Side-chain swaps in a nanobody modelled against a Frigidibacter DUF982 domain-containing protein

Target, the DUF982 domain-containing protein from Frigidibacter: MADWIKAVRLADDHGGRGILSVRGPVQAEVLMSSDRWPGVEGQKMSEARRLNLFAITGLVADEVARNAFVAAAREGGLRIIES

Starting nanobody (VHH), 116 residues: QVQLQESGGGLVQPGGSLRLSCAASGDVSSILVMGWYRQSPGKQRELVATISNLAPNNHVYSVKGRFTISRENAKNAWYLQMNSLKPEDTGVYYCHAIFFSGRRSWGQGTQVTVSS

Computed backbone of the complex, before any changes:
Amino acid sequence: MADWIKAVRLADDHGGRGILSVRGPVQAEVLMSSDRWPGVEGQKMSEARRLNLFAITGLVADEVARNAFVAAAREGGLRIIES
Amino acid sequence: QVQLQESGGGLVQPGGSLRLSCAASGDVSSILVMGWYRQSPGKQRELVATISNLAPNNHVYSVKGRFTISRENAKNAWYLQMNSLKPEDTGVYYCHAIFFSGRRSWGQGTQVTVSS
Repeated sequence: MADWIKAVRLADDHGGRGILSVRGPVQAEVLMSSDRWPGVEGQKMSEARRLNLFAITGLVADEVARNAFVAAAREGGLRIIES
Repeated sequence: QVQLQESGGGLVQPGGSLRLSCAASGDVSSILVMGWYRQSPGKQRELVATISNLAPNNHVYSVKGRFTISRENAKNAWYLQMNSLKPEDTGVYYCHAIFFSGRRSWGQGTQVTVSS
């Protein structure tokens, strides 16, 4: 299930979730499609969904999808937690 | 286990259109991503179009602008609409499922031939 060398860790105090650890494009797609993903879909979220889908199908590198997902999380107001 | 079966291939003239179908049976809810791939003679299999099974509005990404993937929710079927076909589109077209588990499943393929 883990596709990235370094997981993306997120905090959303308003969501009541504590810290989420997203390990790859599959988990990222599931999270971005969930009811708990903040806000409406912006430009960064749209690009992240596209690139994560391409990473899942093998068209782009997994790390390209990770960078896009981090940008989408920040666009949505989520805090990135450095480990 | 999910079984995938393609249909709709055939011979078509340049400029023509075809719609391919991929019917899925079994535990279809376990599919995360559905895609269409093609393999031309002497080439590697390449992604043509893909769609997330979870995305709002069924996020659709086509590598070729003339091809569109879509899903019919009620029938567990996915389609590839191919327009303005050219001889270089000739090949075997496969539907391909990627599951939440990370497993992958291929259909058997359907031949598309674009020729005068």

The starting nanobody sat on a helical face of the target. Its CDR1 and CDR3 covered the target's nonpolar V26, V30, L53 and I56, its CDR2 reached toward the target's E29, S33 and R49, and its framework met the target's R50, F54, T57 and L59. Residues were numbered sequentially along each chain, without an antibody numbering scheme. Every structure and outcome here came from prediction, and none from an assay. Each round made its swaps in the parent sequence, meaning the best design up to that point, and was judged against it.

Round 1 tested V33→N in CDR1, where the valine had rested against the target's L53 and I56. The variant's predicted binding fell below that of the parent sequence, and the swap was dropped. No reliable pose emerged, so the asparagine's contacts were unknown. A polar amide was probably a poor partner for two aliphatic side chains.

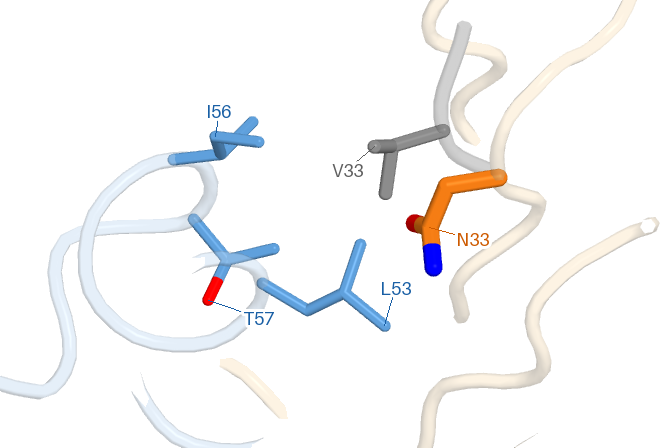
V33→N beside the target's L53, I56 and T57, with the old side chain in gray, the new one in orange and target residues in blue. Only one of the repeated predictions is pictured each time, with dashes for its possible hydrogen bonds; some don't hold up in repeat predictions, and the text doesn't count them.

Round 2 combined L32→D + F100→W + R104→V. In CDR1, L32 had touched the target's V26; in CDR3, F100 had touched its V30 and R104 had hydrogen-bonded to its I56 backbone. Predicted binding was reduced, and the set was discarded. The variant could not be placed with confidence. A charge beside a valine, a larger ring and the removal of a hydrogen-bond donor were all plausible costs, but they could not be separated.

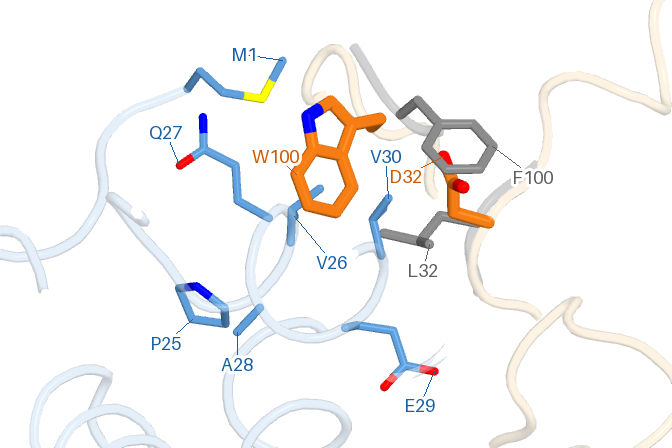
L32→D and F100→W near the target's V26, E29 and V30, with the variant laid onto the parent's pose.

Round 3 introduced I98→V + G102→K in CDR3. I98 had lain against the target's I56 and T57, while G102 had made no lasting contact. The computed verdict was an improvement, and this variant became the parent sequence. V98 retained the contact with the target's I56, and K102 reached the target's N-terminal loop, lying against M1 and forming a salt bridge with D3. The new charge pair was an attractive explanation, although neither swap was tested alone.

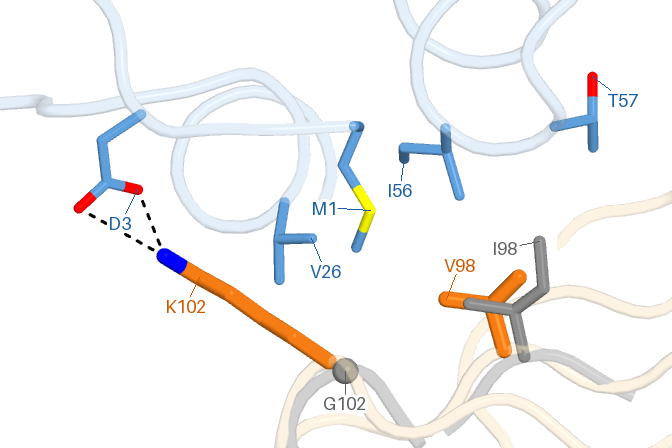
I98→V and G102→K with the target's M1, D3, I56 and T57.

Round 4 altered CDR2 with A55→G + P56→N + N58→A. The binder's A55 had only grazed the target's S33 and R49, and its P56 and N58 had no consistent partners. The model suggested enhanced recognition of the target, and all three swaps were carried forward. The pose shifted. G55 made no persistent contact, but N56 hydrogen-bonded to the target's E29 and R49 backbone and packed against E29, R49 and L53, while A58 settled against the target's R50 and F54.

Elsewhere, the binder's L32 gained the target's I56, and its R104 took up a bond to the target's T57 backbone as its Y37 lost one. The binder's V33 and H59 parted from the target's L53 and R49, respectively. Adding glycine and removing proline may have let the loop fit more closely, but the gain belonged to the set as a whole.

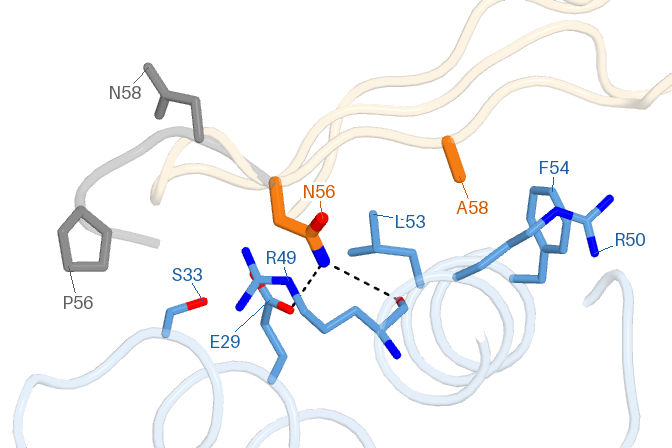
P56→N and N58→A among the target's E29, R49, R50, L53 and F54, with the old binder laid onto the new pose.

Round 5 paired N56→H + V98→L. The binder's N56 had linked the target's E29, R49 and L53, and its V98 had touched the target's I56. The pair appeared detrimental to predicted binding and was not kept. H56 hydrogen-bonded to the target's E29, S33 and R49 but no longer lay against L53. L98 still reached the target's I56, while the binder's K102 lost its salt bridge to D3. The new hydrogen bonds apparently did not offset these losses, and neither swap could be singled out.

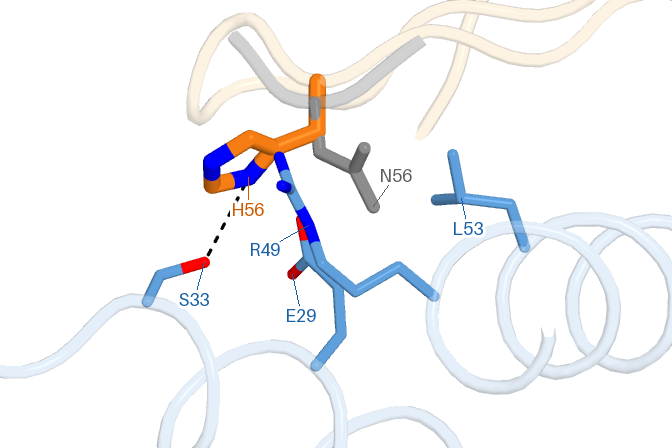
N56→H with the target's E29, S33, R49 and L53.

Round 6 made N56→A + R104→Y, replacing the binder's asparagine bonded to the target's E29 and R49 and its arginine bonded to the backbone of the target's I56 and T57. Predicted affinity decreased, and the parent sequence stood. A56 still touched the target's R49 and L53 but had no side-chain group for hydrogen bonding, and Y104 found no stable partner. New backbone-mediated bonds, from the binder's Y37 to the target's T57 and from its L54 to the target's R49, seemingly did not compensate for the polar contacts lost at the two sites.

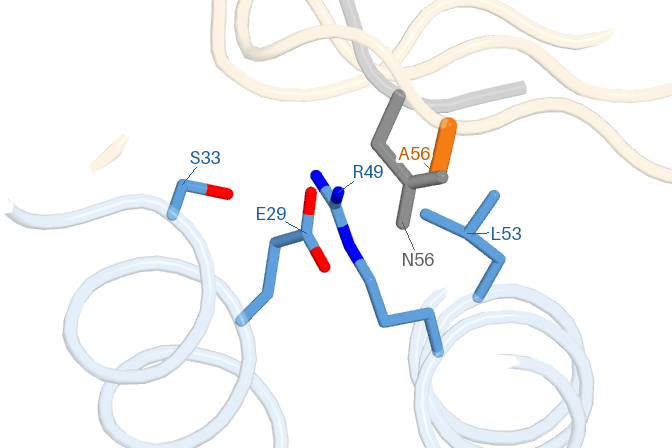
N56→A with the target's E29, S33, R49 and L53.

Round 7 tested N56→K alone, at the same CDR2 position between the target's E29, R49 and L53. The variant was predicted to bind far less well than the parent sequence and was rejected. The lysine stayed against the target's R49 and L53, but reached out to form a salt bridge with E41 and a hydrogen bond with S46, giving up the bonds to E29 and the R49 backbone. The binder's R104 also lost its bond to the target's T57. A distant salt bridge was apparently a poor trade for the local bonds of a short amide.

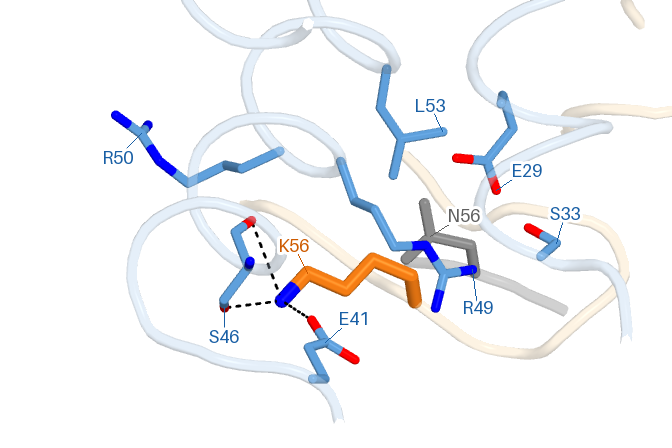
N56→K with the target's E29, E41, S46, R49 and L53.

Round 8 combined V33→K in CDR1 + L54→Y in CDR2. The valine had contacted the target's I56, and the leucine its V30 and S33. Predicted binding was sharply reduced, and neither swap was retained. No dependable pose was obtained. Lysine beside a nonpolar patch could have been costly, in keeping with the asparagine of round 1, but crowding by the tyrosine was also possible.

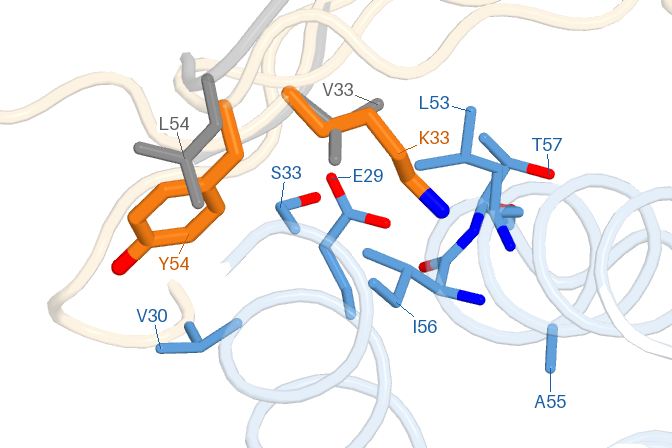
V33→K and L54→Y near the target's V30, S33, L53 and I56, with the variant laid onto the parent's pose.

Round 9 made N56→I, exchanging the amide that had bonded to the target's E29 and R49 backbone for a branched hydrocarbon. The computed verdict was severe impairment, so the asparagine stayed. The isoleucine packed against the target's R49 and L53 without hydrogen bonds, and the binder's neighboring S52 lost its own bond to the target's E29. Together with the histidine, alanine and lysine variants, this suggested that the position needed both a compact fit and polar groups in the right places.

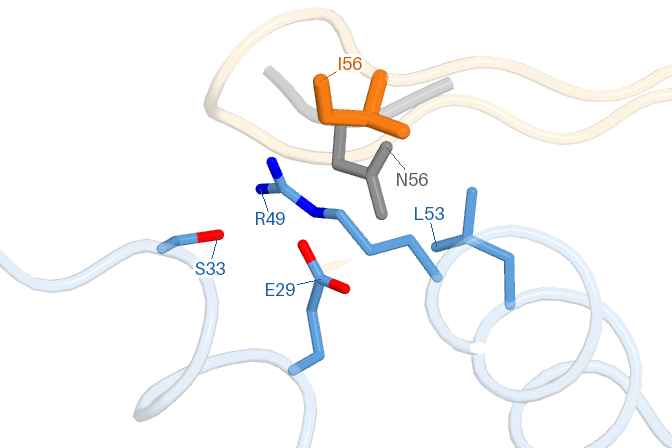
N56→I with the target's E29, S33, R49 and L53.

Round 10 introduced L54→N + A58→M + V98→W. The binder's L54 had touched the target's V30 and S33, its A58 the target's R50 and F54, and its V98 the target's I56. The model suggested that recognition was greatly hindered, and the set was dropped. The complex was too uncertain for contacts to be assigned. Methionine and tryptophan added bulk where small residues had fitted, which made crowding plausible, and the effect of the asparagine remained unknown.

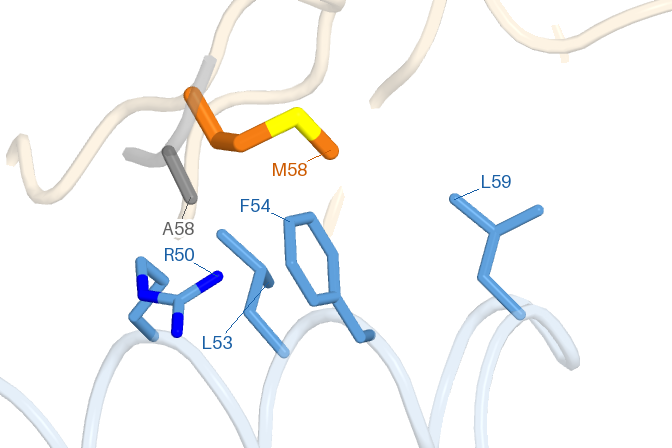
A58→M near the target's R50, L53, F54 and L59.

Round 11 paired T50→L in CDR2 + K102→N in CDR3. The threonine had sat against the target's L53, F54 and T57, and the lysine had paired with its D3. The swaps appeared to weaken predicted binding and were not adopted. L50 touched the same target residues as the threonine, while N102 lay against the target's M1 and bonded to its backbone, with no salt bridge to D3. Loss of that charge pair was the more visible cause, though a poorer fit of the leucine could not be excluded.

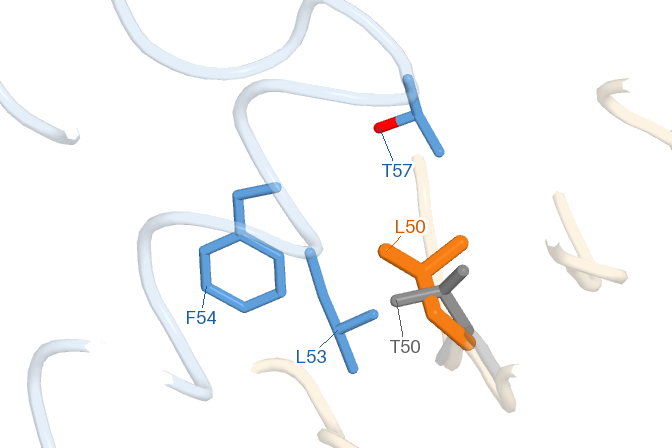
T50→L against the target's L53, F54 and T57.

Round 12 tested L54→S in CDR2, where the leucine had leaned on the target's V30 and S33. Predicted affinity rose greatly, and the variant became the parent sequence. The serine hydrogen-bonded to the target's E29, S33 and R49. The binder's F100 regained the target's V30 and its Y37 bonded again to the target's T57 backbone, while its L32 left the target's I56 and its R104 left T57. Because this swap stood alone, the gain could be assigned to it. A small hydroxyl, able to donate and accept hydrogen bonds, probably suited this polar cluster much better than leucine had.

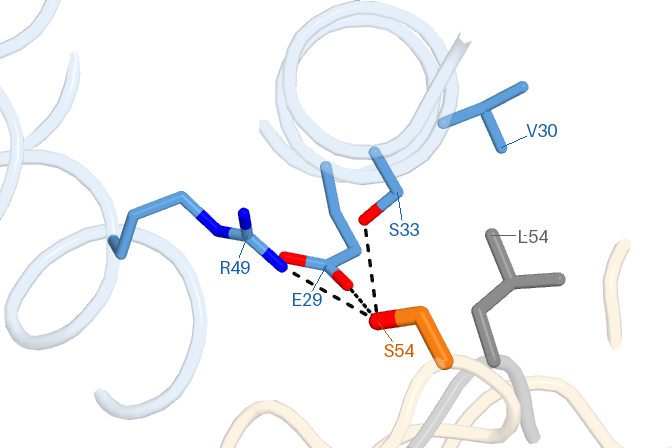
L54→S among the target's E29, V30, S33 and R49.

Round 13 made S52→T in CDR2, where the serine had touched and hydrogen-bonded to the target's E29. The variant's predicted binding fell far short of the parent sequence, and the serine was kept. Threonine packed against the target's E29 and L53 but formed no hydrogen bond, and the binder's S54 and N56 lost their bonds to E29 as well. The added methyl branch may have turned the hydroxyl away and disturbed the loop around the glutamate.

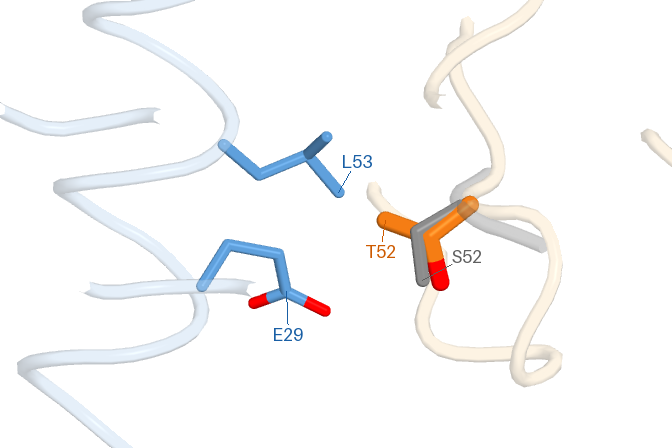
S52→T beside the target's E29 and L53.

Round 14 tested S52→R at the same hydrogen-bonding position beside the target's E29. Predicted binding was strongly reduced, and the swap was discarded. No trustworthy pose was found. Although arginine could in principle pair with glutamate, it was probably too long for this space, and it would have brought a positive charge near the target's R49.

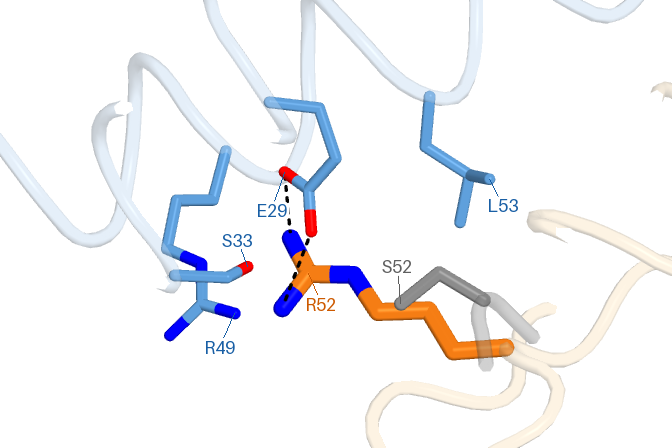
S52→R near the target's E29, S33, R49 and L53.

Round 15 made L32→H in CDR1, where the leucine had rested on the target's V26. The computed verdict was essentially no change, and the parent sequence was retained. Histidine kept the V26 contact and added packing and a hydrogen bond to the target's E29. Meanwhile, the binder's N56 lost its bond to that glutamate and its K102 lost contact with the target's M1, so gains and losses may have cancelled.

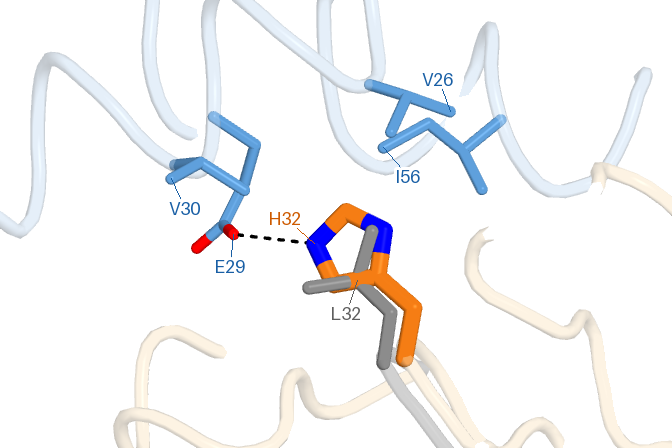
L32→H with the target's V26, E29, V30 and I56.

Round 16 combined N57→L + A58→G + K102→L. The binder's N57 had just brushed the target's L53, its A58 had touched the target's F54, and its K102 had engaged M1 and D3. The model suggested much poorer recognition, and the set was rejected. L57 remained only marginally in contact with the target's L53, G58 merely skimmed L53 and F54, and L102 turned to the target's V26. As in rounds 5 and 11, a decline accompanied loss of the D3 salt bridge, but the weakened contact with the target's F54 might also have contributed.

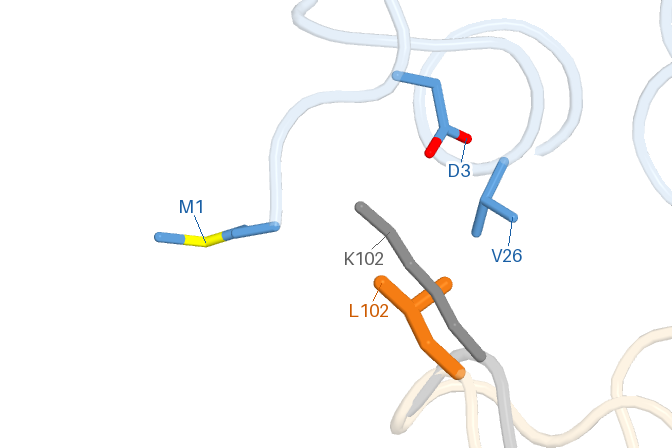
K102→L with the target's M1, D3 and V26.

Round 17 tested S52→N, replacing the CDR2 hydroxyl bonded to the target's E29 with an amide. The swap appeared inconsequential for predicted binding and was not carried forward. N52 hydrogen-bonded to the target's E29 and S33, while the binder's S54 and N56 lost their bonds to E29 and N56 also lost the R49 backbone. Unlike threonine, asparagine preserved a direct bond from position 52 to the glutamate, which may explain why it was tolerated.

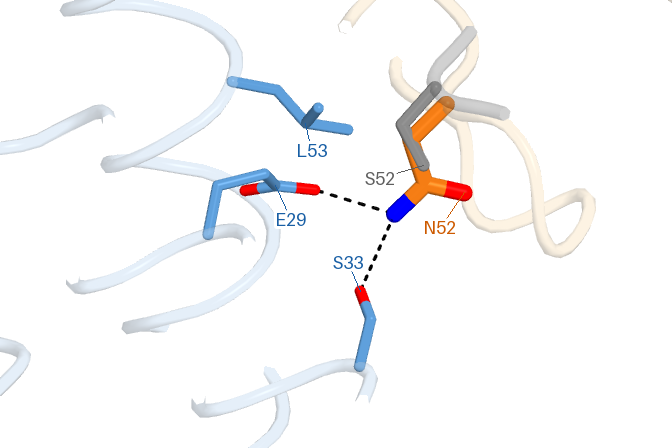
S52→N with the target's E29, S33 and L53.

The best design overall was that of round 12, carrying L54→S + A55→G + P56→N + N58→A + I98→V + G102→K. It had a confidently modelled interface and was predicted to bind far better than the starting nanobody.

Its sequence was: QVQLQESGGGLVQPGGSLRLSCAASGDVSSILVMGWYRQSPGKQRELVATISNSGNNAHVYSVKGRFTISRENAKNAWYLQMNSLKPEDTGVYYCHAVFFSKRRSWGQGTQVTVSS

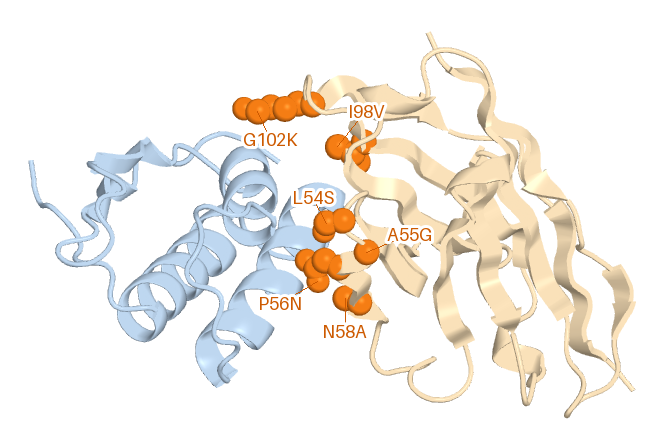
The whole final complex, with the target in pale blue, the binder in pale orange and the side chains that differ from the start as orange spheres.

The predictions favored compact polar CDR2 side chains facing the target's E29, S33 and R49: serine or asparagine at binder position 52, serine at 54 and asparagine at 56. Around these, they favored modest side chains on the target's nonpolar surface, with the binder's V33 and V98 on I56, its T50 on L53, F54 and T57, and its A58 on F54. The binder's L47 and F100 covered the target's L59 and V30, and either leucine or histidine at binder position 32 served against V26. At the edges, the favored design used K102 to pair with the target's D3, and Y37 and R104 to bond to the target's T57 and I56 backbone, although these roles were never tested in isolation.

The predictions argued against threonine or arginine at binder position 52, leucine at 54, lysine or isoleucine at 56, and asparagine at 33. Less directly, since the evidence came from combined swaps, they discouraged added bulk at binder positions 58 and 98 and removal of the positive charge at 102.